Shaping a minibinder for an IrrE-like domain

The surface this binder covers is a stretch of helices and adjoining loops on an IrrE N-terminal-like domain-containing protein from Bacillaceae.

Target sequence: MLPNKVKVVGIEYKVIEKDVVEINGNLNYSGGCFHREAEIQVRKDASKDRKEQIFIHELVHAILNEAGYDNHEEEMVERFGIVLHQVLKDNDLQFINKHKHLSTP

Starting minibinder, 63 residues: MSKEMFRAMADILYDVIDQMNLSPETRERAERILDENEDNDSPQELRDAMDEVMDILQEAAKQ

The two are predicted to dock like this:
């Protein structure tokens, strides 16, 4: 299950599951990162594992944006997101595991 | 890959590496690549370095 929020370089992004993710009038997106709104949107009709992959992909966009990089190479973002998702999921890392107690490091 | 992009992604990877249960050798390999490229200005070399680290971590996760 996805977190409700994530802190990115000191900025809190909301994480929202939606029926439709629209970017510039296009409704065919699985997810989106909306920097001005500080919001990550993920299609709610995706499978659990697919939602997590989509979330990681959009999180990479958020991190790059908050680091001042406004041109994101989609191929690199996609590969980084796939690798990161695999690593985090296979190792049950706190970064995306919502079942862990949030007040404990 | 810009220097700023590399730094942001590397910061995430340091945290991931800390949480993985890697052999000391694998941890050192991955971290050395990140460390050695901290001041690198070449977009292509930064891209290559990031690809290499991702290969190392992906392989380690399969084991």
């Amino acid at each position: 299950m996805l977190p409700n929020k994530v802190k990115v370089v000191g900025i809190e992004y909301k994480v929202i599951e939606k029926d439709v993710v629209e970017i510039n009038g296009n409704l065919n997106y699985s997810g989106g990162c909306f920097h001005r709104e500080a919001e990550i949107q993920v299609r709610k009709d995706a499978s659990k594992d697919r939602k997590e992959q989509i979330f990681i992909h959009e999180l990479v966009h958020a991190i790059l944006n908050e680091a001042g990089y406004d041109n994101h190479e989609e191929e690199m973002v996609e590969r980084f997101g796939i690798v990161l998702h695999q690593v985090l999921k296979d190792n049950d890392l706190q970064f995306i595991n919502k079942h862990k107690h949030l007040s404990t490091p | 890959m810009s220097k700023e992009m590399f730094r942001a992604m590397a910061d995430i990877l340091y945290d991931v590496i800390d949480q993985m249960n890697l052999s000391p050798e694998t941890r050192e390999r991955a971290e050395r690549i990140l460390d050695e490229n901290e001041d690198n200005d070449s977009p292509q070399e930064l891209r290559d370095a990031m690809d290499e680290v991702m290969d190392i971590l992906q392989e380690a996760a399969k084991q």

Nothing here is measured: every structure and outcome comes from a computer prediction. All substitutions are in the binder, and each mutant is compared with the parent, the best design up to that point.

Problem: What does Met5Trp + Gln19Trp, in helix 1, do for the starting design?

Solution: Predicted binding is weaker, and the parent stays. Tryptophan offers a broad nonpolar face, but neither design has a reliable placement on the target, so contacts cannot explain the loss.

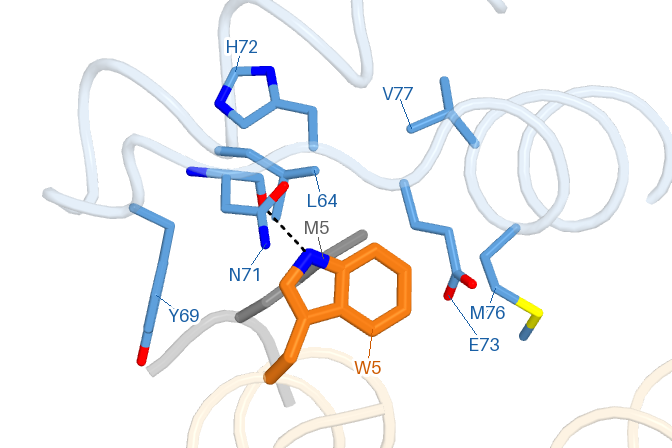
Met5Trp, with the old side chain in gray, the new in orange, and target residues including Leu64, Glu73 and Met76 in blue. These views use one predicted model apiece and draw its polar contacts as dashes; the text counts only contacts that most of the models share.

Problem: How does Met9Glu + Gln58Met, in helices 1 and 3, fare?

Solution: The pair is predicted to be harmful and is dropped. The binder still finds no settled position. A charge at the formerly nonpolar position 9 may be costly, though either substitution could be responsible.

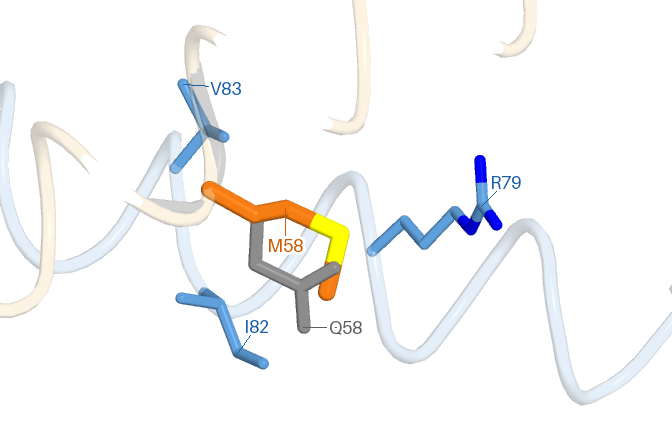
Gln58Met near target Arg79, Ile82 and Val83, with the old binder laid onto the new pose.

Problem: What about Met9Phe + Gln19Lys, both in helix 1?

Solution: Predicted binding is about the same, so the parent stays. Position 9 remains nonpolar and position 19 gains a charge, but the docking is still uncertain.

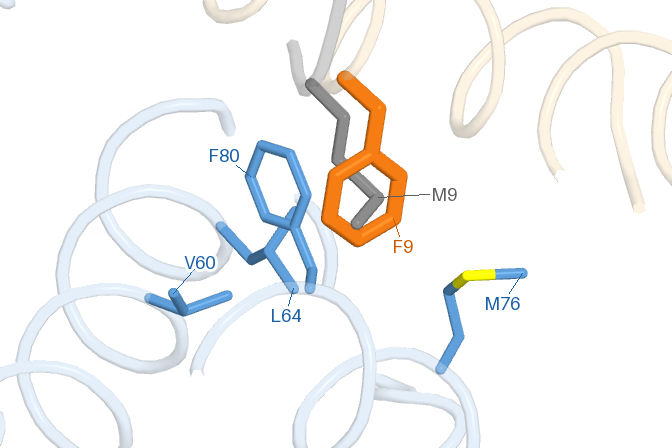
Met9Phe beside target Val60, Leu64, Met76 and Phe80.

Problem: Ala61Ser adds a hydroxyl near the end of helix 3. What follows?

Solution: Predicted binding is stronger, and this mutant becomes the parent. The binder now has a well-defined placement, with its Ser61 hydrogen bonding to target Gln86 and resting against target Val87. A small polar side chain plausibly suits this meeting of polar and nonpolar surface, offering a bond that alanine's methyl cannot make.

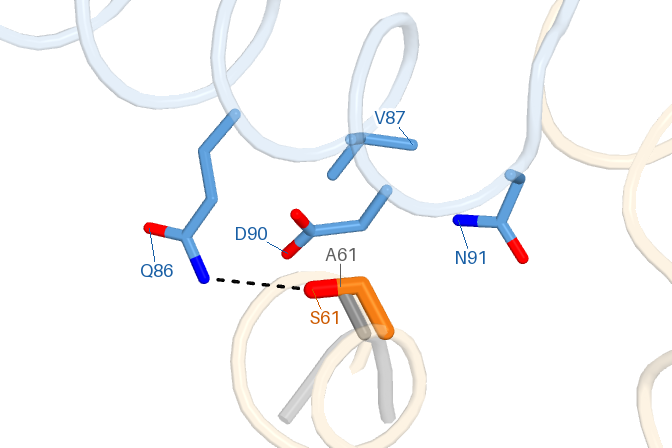
Ala61Ser among target Gln86, Val87, Asp90 and Asn91.

Problem: What happens with Arg47Tyr, early in helix 3?

Solution: It is predicted to be harmful and is not kept. The parent's Arg47 lies against target Met76, whereas the mutant has no dependable placement. Tyrosine may fit this spot less well than flexible arginine, but the contacts do not show why.

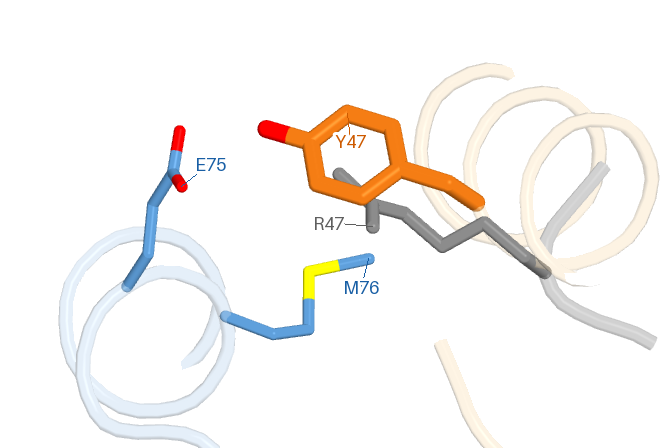
Arg47Tyr next to target Glu75 and Met76.

Problem: Does Asp15Glu, lengthening an acid in helix 1, matter?

Solution: The change is predicted to be harmless but brings no gain, so aspartate stays. Neither side chain holds a steady contact with the target, which probably explains the indifference.

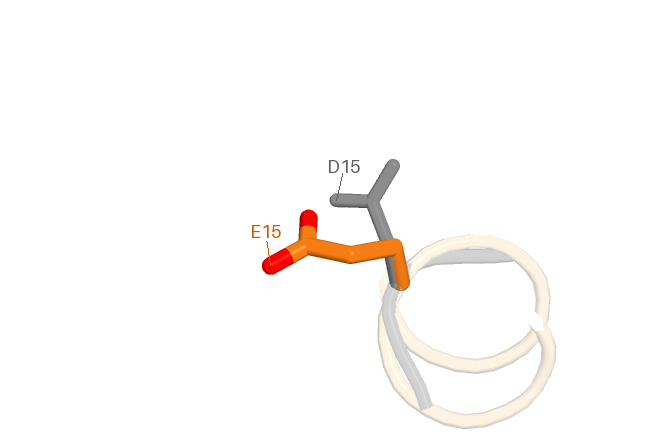
Asp15Glu, with the old binder laid onto the new pose and no target residue near enough to draw.

Problem: What comes of Met9Leu + Met54Leu, in helices 1 and 3?

Solution: Stronger binding is predicted, and both are carried forward. Binder position 9 keeps target Phe80 and trades target Met76 for Leu64. Position 54 also leaves Met76 while keeping target Arg79, Phe80 and Val83, and binder Met50 newly reaches Phe80. Leucine, less flexible than methionine, may give firmer packing around that ring, though the credit cannot be divided.

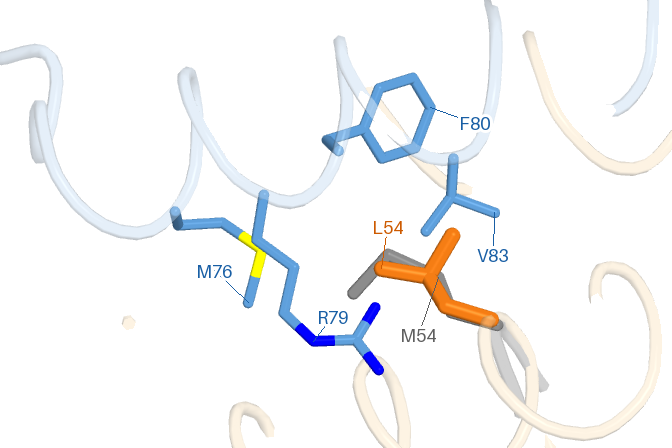
Met54Leu facing target Met76, Arg79, Phe80 and Val83.

Problem: Arg47Trp + Asp51Leu removes two charges from helix 3. What is the effect?

Solution: Predicted binding hardly moves, and the parent stays. Binder Arg47 and Asp51 form salt bridges with target Glu75 and Arg79, respectively. In their place, Trp47 lies across target Glu73, Glu75 and Met76, and Leu51 meets Met76. Binder Ser61 also gains a hydrogen bond to target Asn91. The new contacts seem roughly to repay the lost bridges.

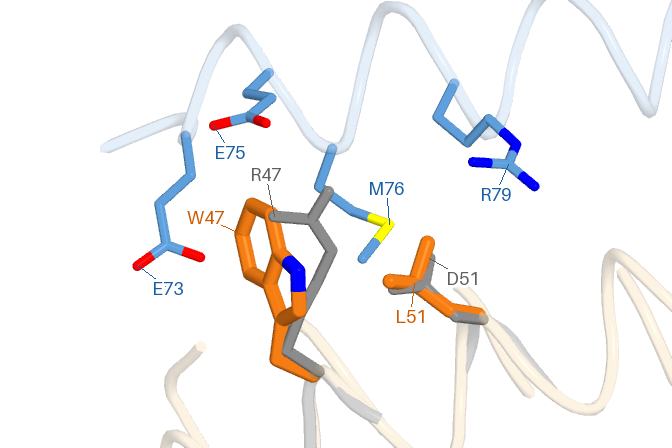
Arg47Trp + Asp51Leu with target Glu73, Glu75, Met76 and Arg79.

Problem: And the wider helix 3 set, Arg47Trp + Asp51Leu + Gln58Glu + Lys62Ser?

Solution: This is predicted to be helpful, and all four enter the parent. Binder Trp47, Leu51 and Ser61 repeat the contacts just described, and binder Val16 reaches target Val87. Like the glutamine before it, Glu58 touches target Val83 and hydrogen bonds to target Gln86, now through backbone, but it adds a salt bridge to target Arg79. Position 62 only grazes the target either way.

The substitutions at 58 and 62 are what separate this mutant from the previous one. A reasonable inference is that Glu58 replaces the acidic partner that Arg79 loses at binder position 51.

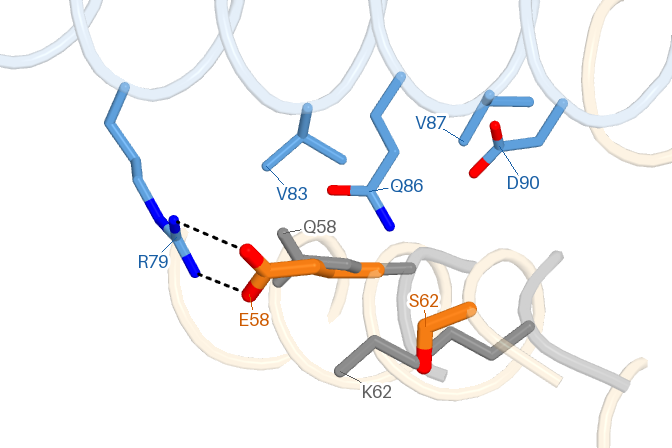
Gln58Glu + Lys62Ser alongside target Arg79, Val83, Gln86 and Asp90.

Problem: Where does Ala30Met + Asp39Tyr + Leu46Lys + Ser62Arg, spanning helix 2, a loop and helix 3, lead?

Solution: Predicted binding is far weaker, and the set is discarded. Of these parent residues, only Ser62 even brushes the target, at Gln86 and Asp90, so lost contacts hardly explain why the docking becomes uncertain. Lysine in place of nonpolar Leu46 might disturb the binder's own fold.

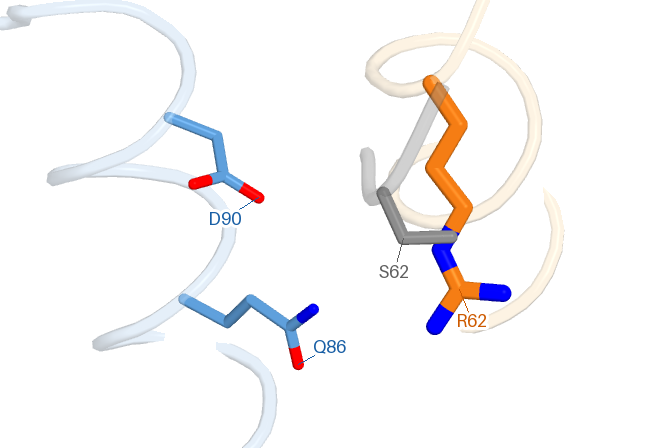
Ser62Arg near target Gln86 and Asp90.

Problem: What does Leu13Phe + Met50Val + Leu51Gly + Glu58Gln do in helices 1 and 3?

Solution: It is predicted to be very harmful, and the parent stands. There, binder Leu13, Met50 and Leu51 together cover target Met76 and Phe80, while Glu58 pairs with target Arg79. The mutant has no clear placement. Reshaped packing, a lost charge and a helix-loosening glycine could each contribute.

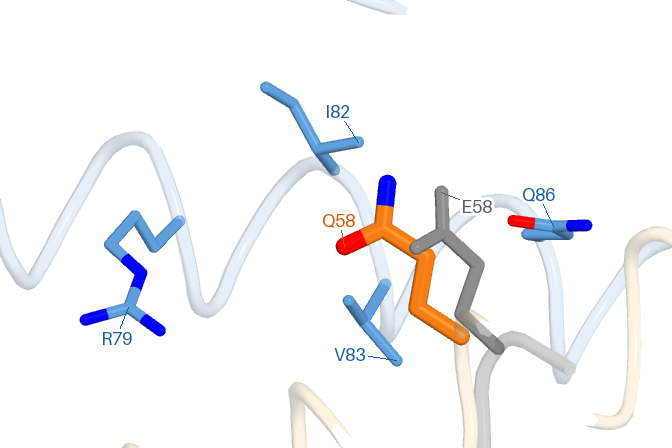
Glu58Gln beside target Arg79, Ile82, Val83 and Gln86.

Problem: How does the binder take Asp15Phe + Ser61Trp, in helices 1 and 3?

Solution: Much weaker binding is predicted, with no settled docking, and neither is kept. The parent's Asp15 only skims the target, but its Ser61 touches target Val87 and hydrogen bonds to Asp90 and Asn91. Tryptophan probably cannot reproduce that compact arrangement, although its effect is not isolated.

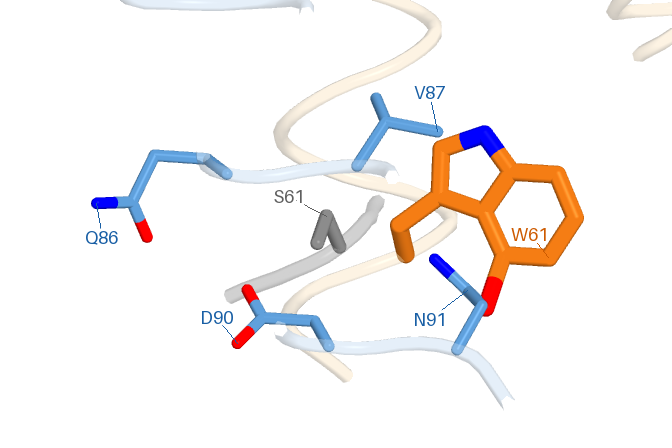
Ser61Trp among target Gln86, Val87, Asp90 and Asn91.

Problem: Leu9Val + Val16Tyr shrinks one helix 1 side chain and enlarges another. What results?

Solution: Predicted binding falls sharply, and the parent stays. Its Leu9 meets target Leu64 and Phe80, and its Val16 meets target Val87. Valine may fall short at the first site, or tyrosine may crowd the second; the mutant's placement is too uncertain to tell.

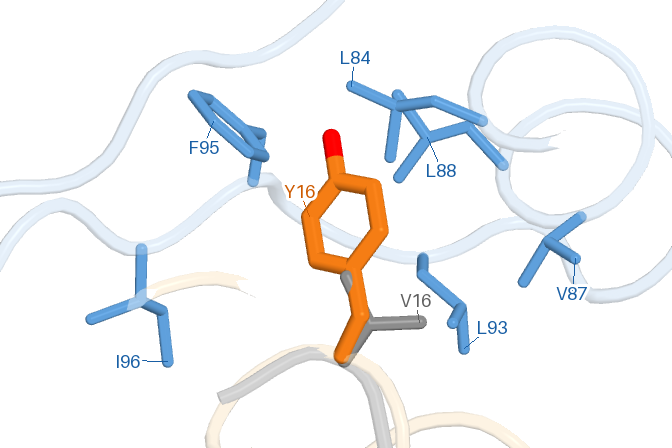
Val16Tyr laid onto the parent's pose, near target Leu84, Val87, Leu93 and Phe95.

Problem: What about Leu54Val + Glu58Tyr, a turn apart in helix 3?

Solution: The pair is predicted to be very harmful and is dropped. Both parent residues engage target Arg79 and Val83, with Leu54 also on target Phe80, while the mutant docks unreliably. Valine is shorter and less suited to helices, and tyrosine cannot form the salt bridge, so either may be at fault.

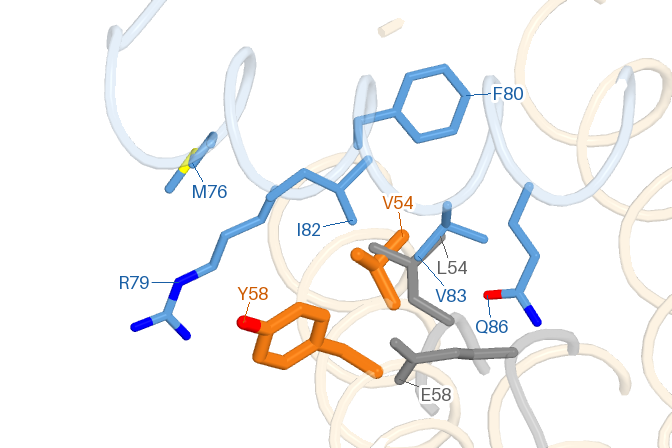
Leu54Val + Glu58Tyr facing target Arg79, Phe80, Val83 and Gln86.

Problem: How does Ile12Trp + Ser61Ile, in helices 1 and 3, compare with the parent?

Solution: Its predicted binding is far weaker, its placement is unclear, and it is set aside. Binder Ile12 nestles among target Ile63, Phe80, Leu84 and Phe95, where tryptophan may be too large. Isoleucine at 61 also removes the hydrogen-bonding hydroxyl.

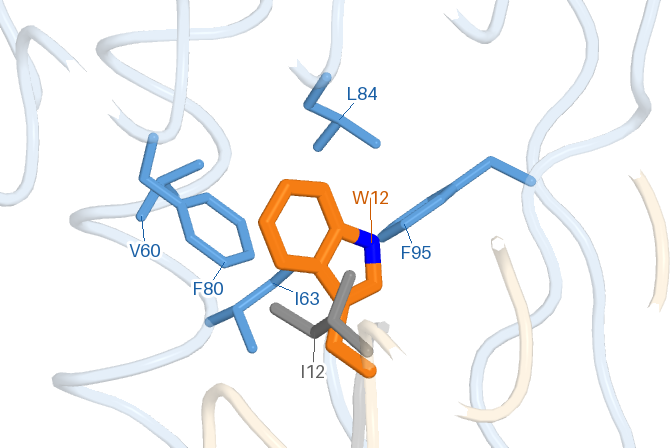
Ile12Trp laid onto the parent's pose, among target Ile63, Phe80, Leu84 and Phe95.

Problem: What follows from Leu9Val + Trp47Gly, in helices 1 and 3?

Solution: A large loss of binding is predicted, so the parent remains. Glycine has no side chain to replace the ring lying on target Glu73, Glu75 and Met76, and valine has less reach toward target Leu64 and Phe80. Thinner packing at either site could explain why the binder no longer settles.

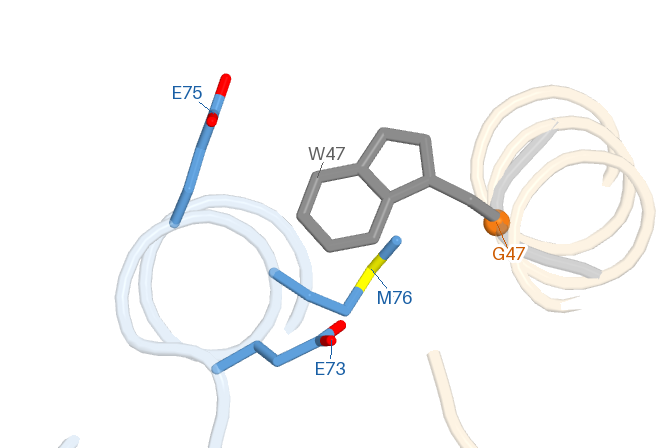
Trp47Gly laid onto the parent's pose, by target Glu73, Glu75 and Met76.

Problem: What is the effect of Met1Phe + Gln19Lys + Leu54Ile + Glu58Arg, at the N terminus and in helices 1 and 3?

Solution: The set is predicted to be very harmful and is not kept. In the parent, Met1 contacts target Glu73 and Met76, Gln19 lies on the target loop around Leu93, and Leu54 and Glu58 engage target Arg79. Repulsion between that arginine and binder Arg58 is plausible, but four changes and an unreliable placement leave the cause open.

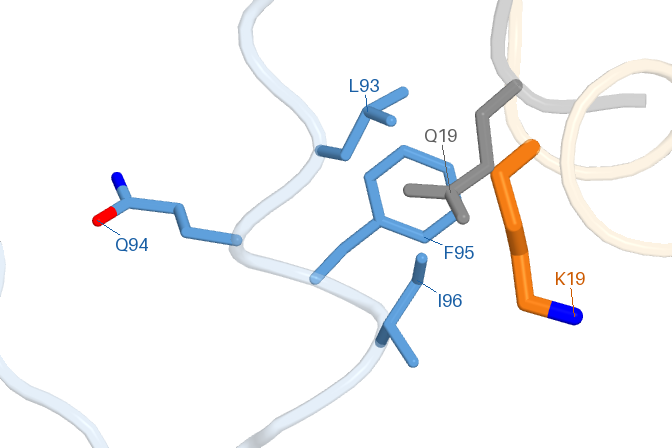
Gln19Lys near target Leu93, Gln94, Phe95 and Ile96.

Problem: What does Glu4His do, early in helix 1?

Solution: Predicted binding is far weaker, and glutamate stays. Binder Glu4 rests against target Tyr69, and with histidine the docking becomes uncertain. That contact alone does not explain so large an effect. An acid near the start of a helix can stabilize it, which may matter here.

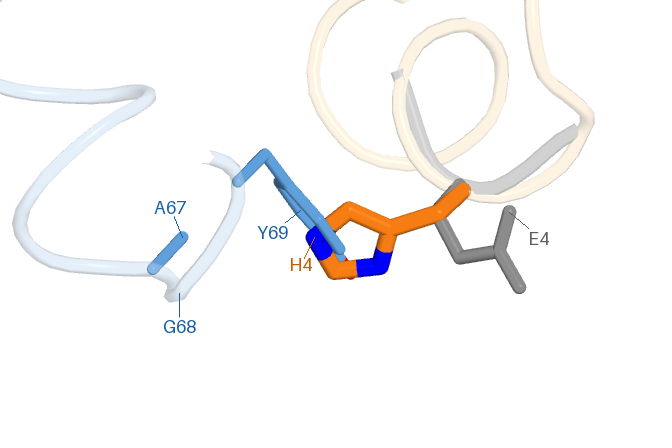
Glu4His laid onto the parent's pose, beside target Ala67, Gly68 and Tyr69.

Problem: How does Gln19Met + Ala30Leu, in helices 1 and 2, fare?

Solution: The pair is predicted to be helpful and is kept. Binder Gln19 touches target Leu93 and Ile96 and hydrogen bonds to the backbone of target Gln94. Met19 gives up that bond and lies against target Leu93, Phe95 and Lys98. Binder Val16 also reaches Phe95, and binder Asp15 gains packing and a hydrogen bond with target His99. Flexible, nonpolar methionine seems to suit this patch. Position 30 has no steady target contact before or after, but leucine could help through the fold.

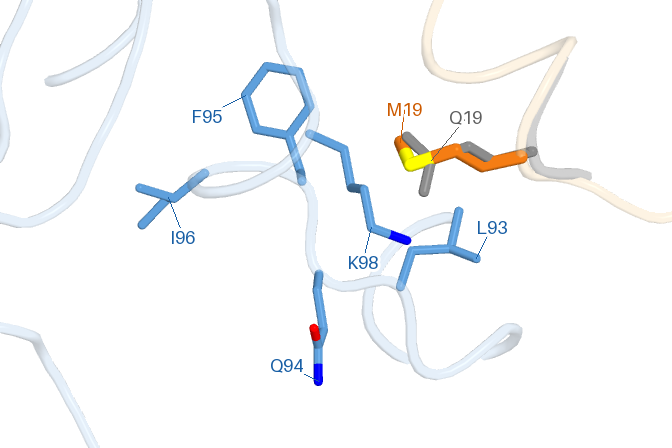
Gln19Met with target Leu93, Gln94, Phe95, Ile96 and Lys98.

This last mutant is the best design overall, with a confidently modelled interface and far stronger predicted binding than the start. It carries Met9Leu + Gln19Met + Ala30Leu + Arg47Trp + Asp51Leu + Met54Leu + Gln58Glu + Ala61Ser + Lys62Ser.

Final sequence: MSKEMFRALADILYDVIDMMNLSPETRERLERILDENEDNDSPQELWDAMLEVLDILEEASSQ

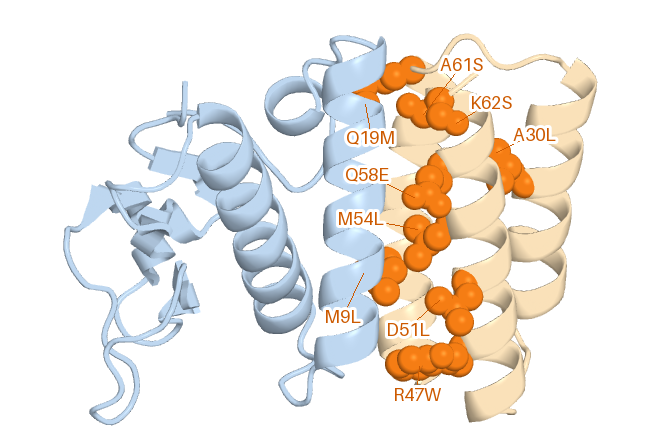
The final complex, with the target pale blue, the binder pale orange, and side chains that differ from the start as orange spheres.

What, then, does this target want? The predictions favor two helices laying medium-sized nonpolar side chains around target Phe80: binder Leu9, Ile12, Leu13, Met50 and Leu54. Binder Val16 and Met19 extend that patch to target Phe95, while binder Met1, Met5, Trp47 and Leu51 cover target Met76. At the rim they favor polar partners: acids at binder positions 55 and 58 for target Arg79, aspartates at 11 and 15 for the target loop from His99 to His101, and a small hydroxyl at 61 near target Asp90.

They disfavor histidine at binder position 4 and tyrosine at 47, each tested alone. Less certainly, since the evidence comes from combined substitutions, they argue against valine at 9 or 54, bulky rings at 12, 16 or 61, glycine in helix 3, and giving up the acid at 58.